# Mutating a nanobody against an anti-sigma factor antagonist

Target, the anti-sigma factor antagonist from a Chloroflexota bacterium: MHPLLDSKFIGRNTMVNITSDMQGNVAVIGVNGRIDGSSAPQLDDALQAAINGKHFKIVADLSGTEFMSSAGMRALLKARLAVQDKHGELRLAAPSDYLMDSLKLVGLDKLFHIFPSRGAALYDF

Starting nanobody, numbered sequentially along the chain: QVQLVESGGGLVQAGGSLRLSCAASGFTSSDFLMYWYRQAPGKEREWVAAILVSLDFSEYADSVKGRFTISRDNAKNTVYLQMNSLKPEDTAVYYCYVNLGADYWGQGTQVTVSA

Modelled complex:
Amino acid sequence: MHPLLDSKFIGRNTMVNITSDMQGNVAVIGVNGRIDGSSAPQLDDALQAAINGKHFKIVADLSGTEFMSSAGMRALLKARLAVQDKHGELRLAAPSDYLMDSLKLVGLDKLFHIFPSRGAALYDF
Amino acid sequence: QVQLVESGGGLVQAGGSLRLSCAASGFTSSDFLMYWYRQAPGKEREWVAAILVSLDFSEYADSVKGRFTISRDNAKNTVYLQMNSLKPEDTAVYYCYVNLGADYWGQGTQVTVSA
């Protein structure tokens, strides 16, 4: 019996996977794949769901993020403003060097506290 | 030296409109997240709107969505807040703000909305 291949093994390429989890009172949003204009709404929905659930301490784990368009960066900035208004914080974890360069081009590196790992972003949050 | 100068405040009747300006100097405002805040008498200062031109981004507090519009004139290094359908609860001192590693606030401009 040949096992079924899931999408990541057959290289369905642009599969976006947004995960949500809680670590104590911190919402952890795993951002996986390529965030472009068509997939940025999924990121926005996950961030806004955490905020609507009254979780104003959020970590966006970017370790699996291959690419992020301006639409994805707008979703991050929108969530940052929303949690700041509630005295919370949106922290970024583990962006690739390529993604960090993209964040710097638009000045987002100065607007977020960015950590080298999910664990570092959660520490003392 | 970094400077933010607000103008355009005044007295207006409910339902009316005003346009506030924040003239920026000492930096290029399109490169940074620029904010409007307001402070009503006896209240804490609250966020109203923000713009980041490099991302074509603008966002608003719920209390002003659909009535206020933030914009920027690239040629004049100036951020605007168009305020329509004004209500008495919009009465406040309005401040322009930017973080450039340190906090920079304008002096504020008074908006008073009469019933």

All structures and binding changes described here are computed predictions, not measurements.

## Phe32→Gln/Leu55→Gln

The bottom line on Phe32→Gln/Leu55→Gln is much poorer predicted binding. In the starting nanobody, Leu55 of the CDR2 loop nestles against target Ser70, Met73, Val106 and Leu108, and its backbone hydrogen-bonds to target Arg74. Phe32, in CDR1, makes no consistent contact. The variant has no reliable placement on the target, plausibly because polar glutamine suits this largely hydrophobic patch poorly, though either mutation could contribute. The starting sequence remains the working design.

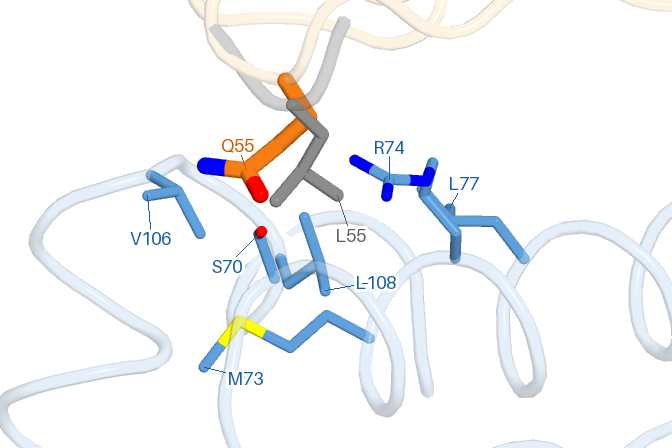
Leu55→Gln, with the old side chain gray, the new one orange, and target residues including Met73, Val106 and Leu108 blue. Only one of the repeated predictions is pictured each time, with dashes for its possible hydrogen bonds; some don't hold up in repeat predictions, and the text doesn't count them.

## Leu55→Phe/Asp56→Asn

The Leu55→Phe/Asp56→Asn variant is predicted to lose much of its affinity. Phenylalanine keeps position 55 hydrophobic but adds a rigid ring, while asparagine removes a charge that grazed target Arg74. No dependable complex emerges, so crowding and charge loss both remain possible causes.

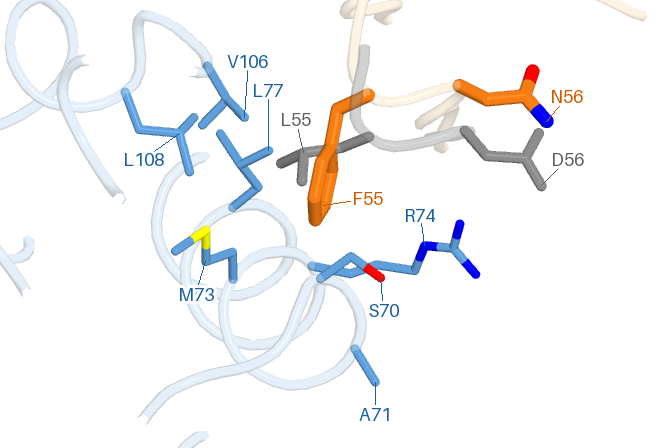
Leu55→Phe/Asp56→Asn beside target Met73, Arg74, Val106 and Leu108.

## Leu33→Ala/Leu55→Tyr

If we introduce Leu33→Ala/Leu55→Tyr, we can expect far looser binding. Leu33, in CDR1, rests against target Leu77 and Leu111. Alanine would shrink that contact surface, while tyrosine would add bulk in the patch beside it. Either might explain why the variant cannot be placed with confidence.

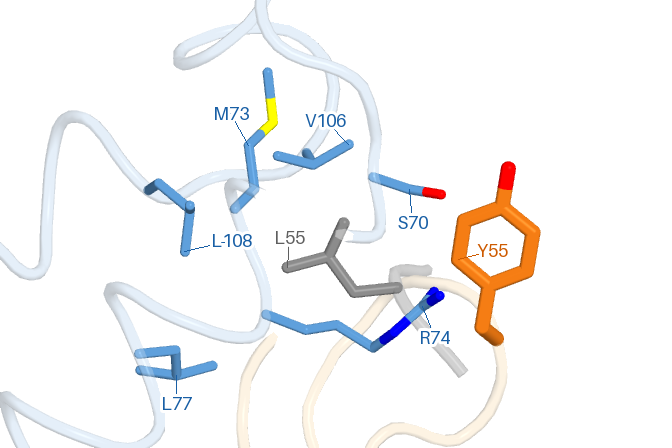
Leu55→Tyr overlaid on the earlier pose, near target Ser70, Met73, Val106 and Leu108.

## Ser54→Arg/Phe57→Trp

Assuming the binder acquires Ser54→Arg/Phe57→Trp, the modelled complex is much less stable. In CDR2, Ser54 only brushes target Val106, whereas Phe57 lies along a target helix, against Arg74, Leu77, Lys78 and Leu81. Both replacements are larger and may not fit, but there is no trustworthy structure in which to check.

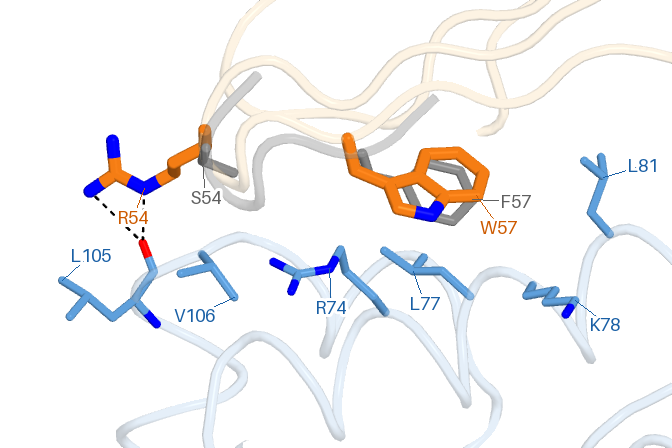
Ser54→Arg/Phe57→Trp with target Arg74, Leu77, Lys78, Leu81 and Val106.

## Thr28→Val/Tyr35→Leu

For Thr28→Val/Tyr35→Leu, the computed result is improved binding. Both positions belong to CDR1, and residue 28 has no lasting contact before or after. Tyr35 hydrogen-bonds to target Arg80 and presses against Leu81, whereas leucine merely skims Leu81. That hydrogen bond therefore seems dispensable, although the contacts do not explain the gain. Both mutations enter the working design.

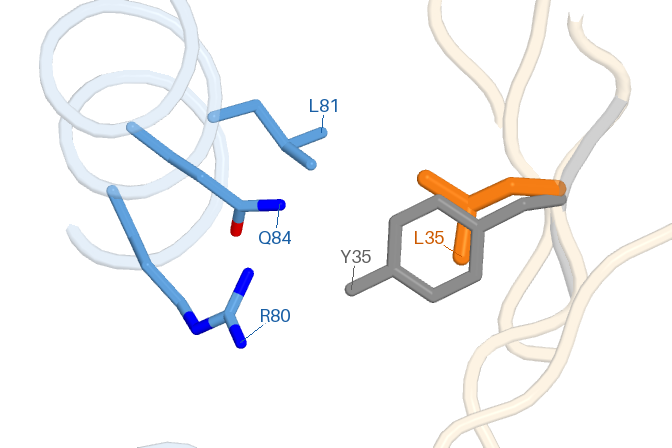
Tyr35→Leu beside target Arg80, Leu81 and Gln84.

## Asp56→Gly

The Asp56→Gly variant is expected to lose affinity. Either residue makes only glancing contact with target Arg74, and new packing between binder Glu59 and target Lys78 does not rescue the variant. Glycine may loosen CDR2 or give up a longer-range attraction to the arginine. Asp56 stays.

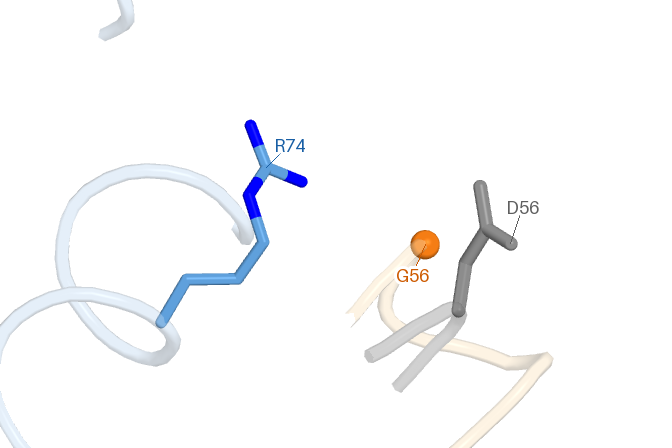
Asp56→Gly next to target Arg74.

## Ala50→Ile

Introducing Ala50→Ile gives far looser predicted binding. Ala50, in CDR2, lightly touches target Leu81, and with isoleucine there the binder finds no convincing orientation. The branched side chain probably needs more room than is available: a light contact need not imply a cavity waiting to be filled.

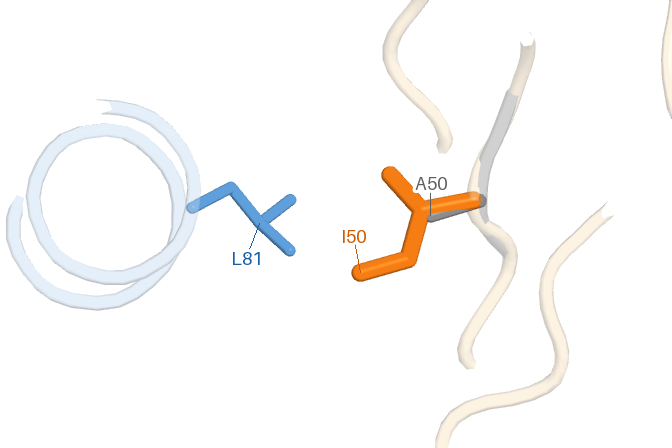
Ala50→Ile superimposed on the earlier pose, beside target Leu81.

## Asp31→Gly

Once the binder acquires Asp31→Gly, the complex is predicted to be more stable. Asp31, in CDR1, has no regular partner on the target. Glycine just reaches target Val106, and binder Glu59 now packs against target Lys78. Removing a carboxylate near a hydrophobic surface may help, as may a subtle adjustment of the loop. Gly31 joins the working design.

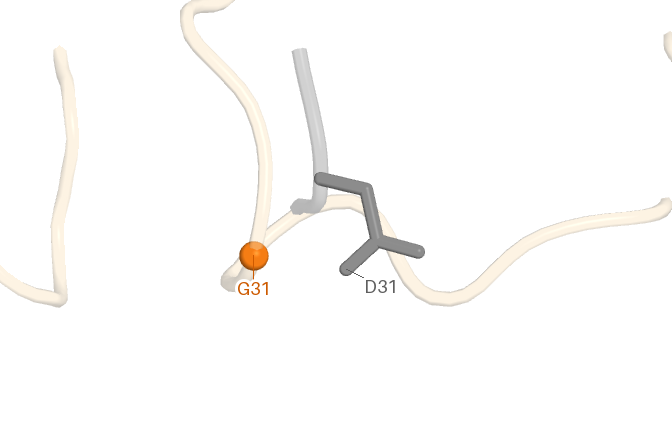
Asp31→Gly, with no target residue close enough to draw.

## Gly31→Ser/Leu55→Asn

The verdict on Gly31→Ser/Leu55→Asn is much poorer predicted binding. Gly31 has only its faint contact with target Val106, while Leu55 now engages target Ser70, Met73, Arg74, Val106 and Leu108. The variant yields no reliable complex. Short, polar asparagine is the likelier cause, though the pair does not isolate it.

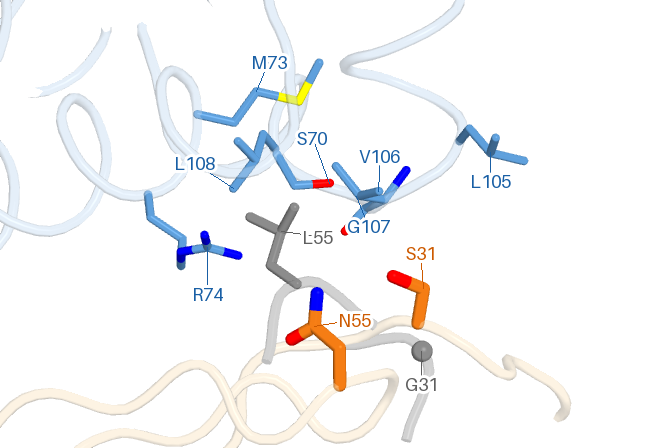
Gly31→Ser/Leu55→Asn laid over the earlier pose, with target Met73, Arg74, Val106 and Leu108.

## Asp56→Glu

The Asp56→Glu variant is predicted to keep roughly the affinity of the working design. Glutamate grazes target Arg74 just as aspartate does. Set beside the loss with glycine, this suggests that negative charge, or simply a less flexible backbone, matters more than side-chain length. Asp56 is retained.

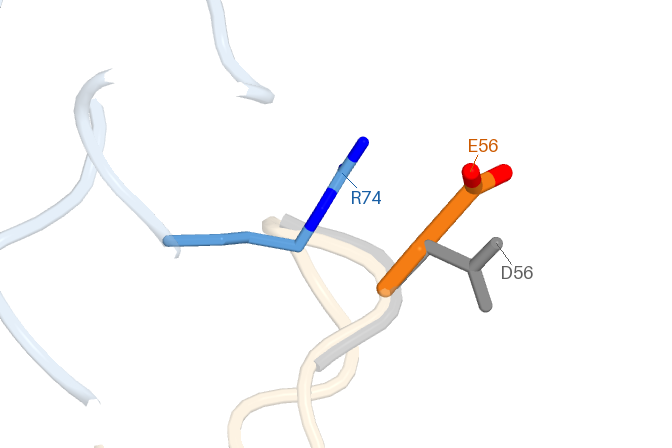
Asp56→Glu next to target Arg74.

## Gly31→Arg/Ala50→Gly

If we introduce Gly31→Arg/Ala50→Gly, modelled binding holds about steady. The marginal contacts of these positions with target Val106 and Leu81 disappear. Meanwhile, binder Leu35 settles against target Leu81, binder Glu44 hydrogen-bonds to target His87, and the backbone of binder Trp47 bonds to target Asp85. Gains and losses may cancel, and neither mutation is kept.

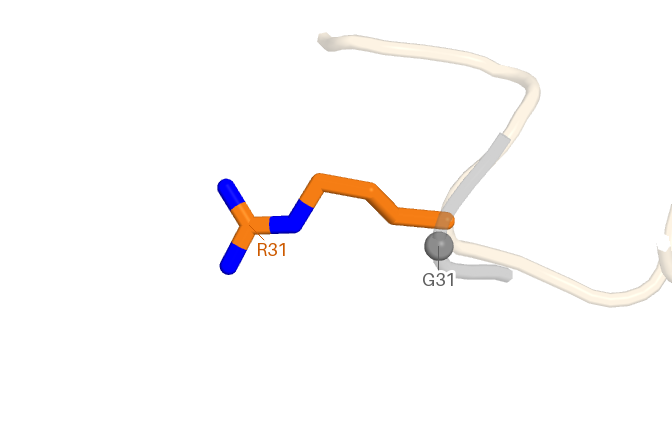
Gly31→Arg, with no target residue within drawing distance.

## Leu55→Tyr/Gly101→Trp

With Leu55→Tyr/Gly101→Trp, the computed complex is far less stable. Gly101, in CDR3, has no consistent target contact, and the variant's binding geometry is uncertain. Tryptophan could disturb that loop, but tyrosine at 55 has now accompanied two large losses, suggesting that the patch around target Met73 and Val106 accommodates a ring poorly.

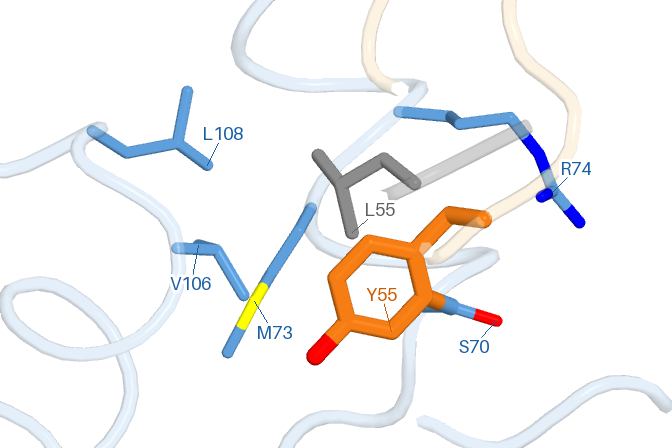
Leu55→Tyr among target Ser70, Met73, Arg74, Val106 and Leu108.

## Ala50→Tyr/Glu59→Tyr

Ala50→Tyr/Glu59→Tyr comes out with much poorer predicted binding. Large rings replace both the methyl group near target Leu81 and the acidic CDR2 side chain lying against target Lys78, and no credible pose results. Crowding at 50 would agree with the isoleucine result, although losing the negative charge beside the lysine may also matter.

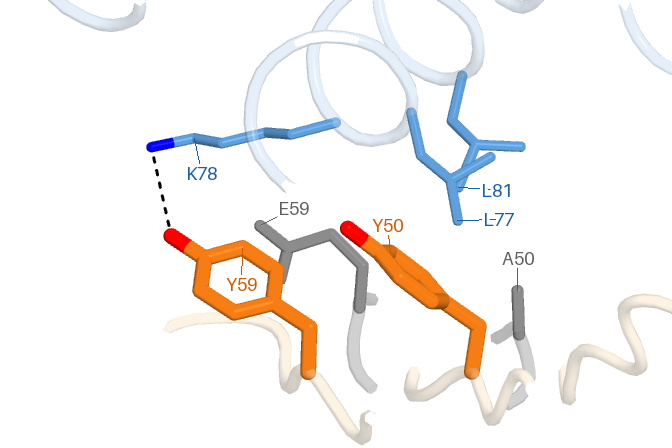
Ala50→Tyr/Glu59→Tyr with target Leu77, Lys78 and Leu81.

## Phe57→Gln

The Phe57→Gln variant suffers a large loss of predicted affinity. Phenylalanine offers a flat, nonpolar face to target Leu77 and Leu81 and to the long side chains of Arg74 and Lys78. Flexible, polar glutamine presumably cannot replace that packing, and this mutation alone leaves the binder without a dependable placement.

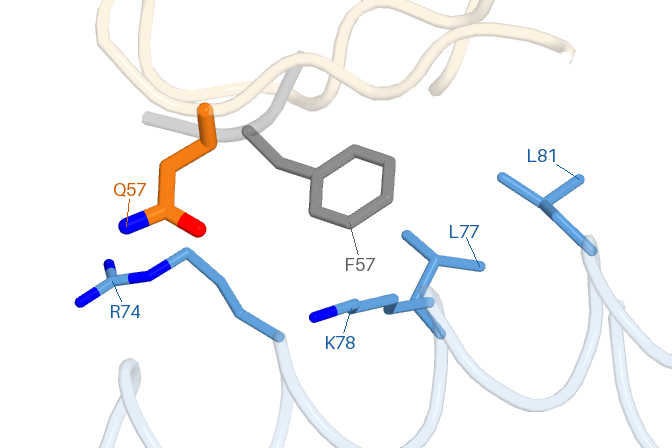
Phe57→Gln overlaid on the earlier pose, against target Arg74, Leu77, Lys78 and Leu81.

## Gly31→Thr

On introducing Gly31→Thr, we see essentially steady predicted binding. Threonine brushes target Val106 as glycine does. The earlier gain at this position therefore probably owes more to removing aspartate than to glycine's flexibility. The working design keeps Gly31.

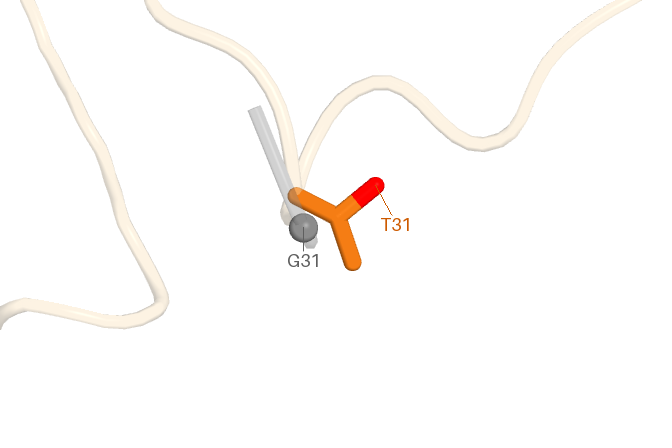
Gly31→Thr, with no target residue near enough to show.

## Leu33→Asp/Leu55→Ile

Should the binder acquire Leu33→Asp/Leu55→Ile, the complex is expected to be much less stable. Aspartate would bring a charge to target Leu77 and Leu111, where shedding its water should be costly. Isoleucine branches closer to the backbone than leucine and may fit differently near target Met73. Without a reliable structure or separate mutations, the effects cannot be disentangled.

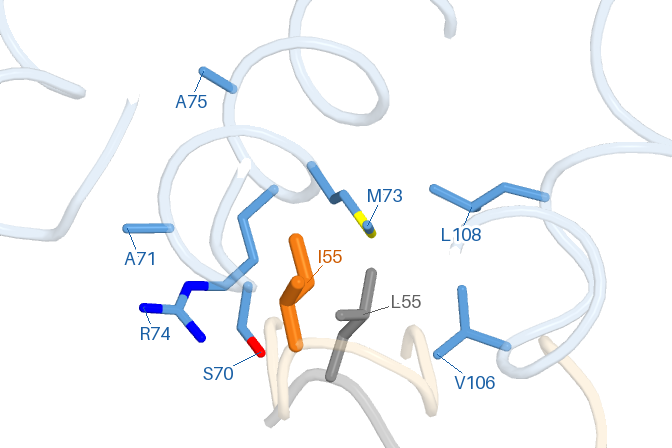
Leu55→Ile placed on the earlier pose, near target Ser70, Met73, Arg74 and Val106.

## Phe32→Asn/Leu33→Pro

The bottom line on Phe32→Asn/Leu33→Pro is improved predicted binding. Asn32 gains a light touch on target Val106, and Pro33 keeps target Leu111 while exchanging Leu77 for Gly107. In the binder framework, Tyr37 now meets target Gln84 and the Trp47 backbone hydrogen-bonds to target Asp85.

There are apparent costs: binder Glu46 approaches the like charge of target Asp85, and binder Leu55 leaves target Leu108. Such scattered changes suggest that a reshaped CDR1 reseats the nanobody, though neither mutation can be credited alone. Both enter the working design.

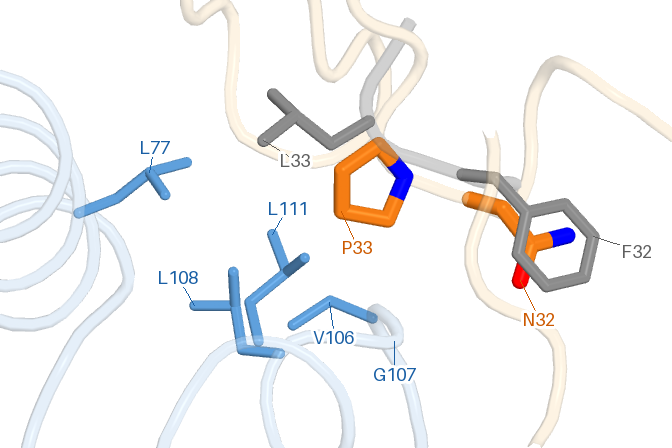
Phe32→Asn/Leu33→Pro with target Leu77, Val106, Gly107, Leu108 and Leu111.

## Leu35→Ile/Leu100→Tyr

The Leu35→Ile/Leu100→Tyr variant is computed to lose affinity. Position 35 still skims target Leu81, but in CDR3, Tyr100 lacks leucine's slight contact with target Lys110, and binder Asn99 loses its hydrogen bond to that lysine's backbone. Binder Trp47 trades its backbone bond to target Asp85 for side-chain bonds to Asp85 and the Leu81 backbone. The weakened CDR3 contact may explain the decline, and the pair is dropped.

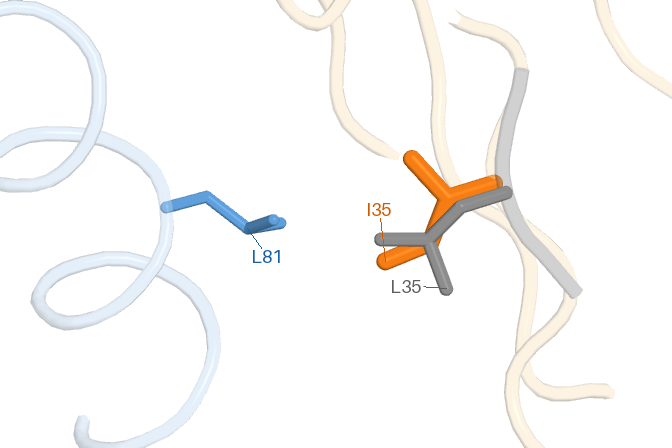
Leu35→Ile beside target Leu81.

## Gly31→Asn/Leu52→Ile

If we introduce Gly31→Asn/Leu52→Ile, the prediction is far looser binding. Where Gly31 grazes target Leu105, Val106 and Gly107, asparagine hydrogen-bonds to the Leu105 backbone and packs against Val106. However, CDR2 residue 52 switches from target Leu108 to Leu77, and binder Leu55 loses target Met73. Disturbed hydrophobic packing may outweigh the new hydrogen bond. Neither mutation is adopted.

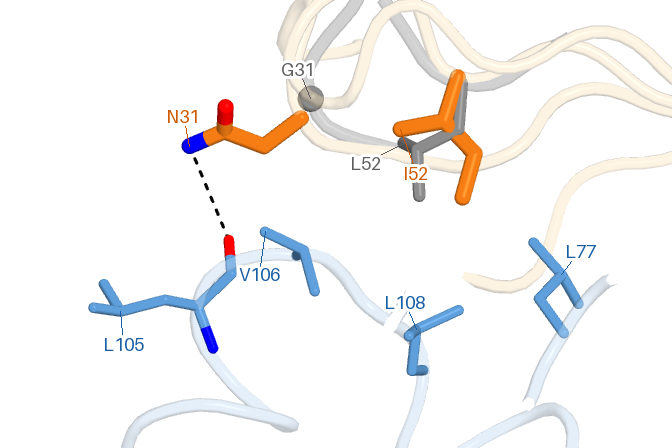
Gly31→Asn/Leu52→Ile with target Leu77, Leu105, Val106 and Leu108.

## The resulting design

The best design carries Thr28→Val/Asp31→Gly/Phe32→Asn/Leu33→Pro/Tyr35→Leu. Its interface is modelled with confidence, and its predicted binding is far better than that of the starting nanobody.

Its sequence: QVQLVESGGGLVQAGGSLRLSCAASGFVSSGNPMLWYRQAPGKEREWVAAILVSLDFSEYADSVKGRFTISRDNAKNTVYLQMNSLKPEDTAVYYCYVNLGADYWGQGTQVTVSA

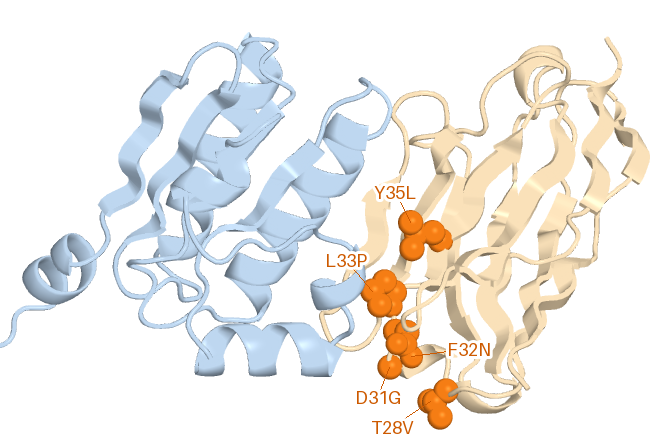
The whole final complex, with the target pale blue, the binder pale orange and side chains that differ from the start as orange spheres.

## What this target wants from a binder

The predictions favor a hydrophobic CDR2 core. Binder Phe57 covers target Arg74, Leu77, Lys78 and Leu81; binder Leu55 sits against target Ser70, Met73, Arg74 and Val106; and binder Leu52 meets target Leu108. Glutamine at 57 is enough to cause a large predicted loss. Every variant altering 55 or 52 also fares badly, although each carries a second mutation.

Around this core, the models favor a small residue at binder position 50, an acidic one at 56, and glycine or threonine over aspartate at 31. Supporting contacts run from binder Glu59 to target Lys78, from binder Asn99 to target Lys110, and from framework Tyr37 and Trp47 to the target surface around Leu81, Gln84 and Asp85.

All the predicted gains come from CDR1, including Asn32 paired with Pro33, whose ring lies against target Gly107 and Leu111. The predictions thus favor adjusting that loop while avoiding bulk at 50, polar or aromatic replacements at 55, loss of the phenyl ring at 57, and extra hydrogen bonds that come at the expense of core packing.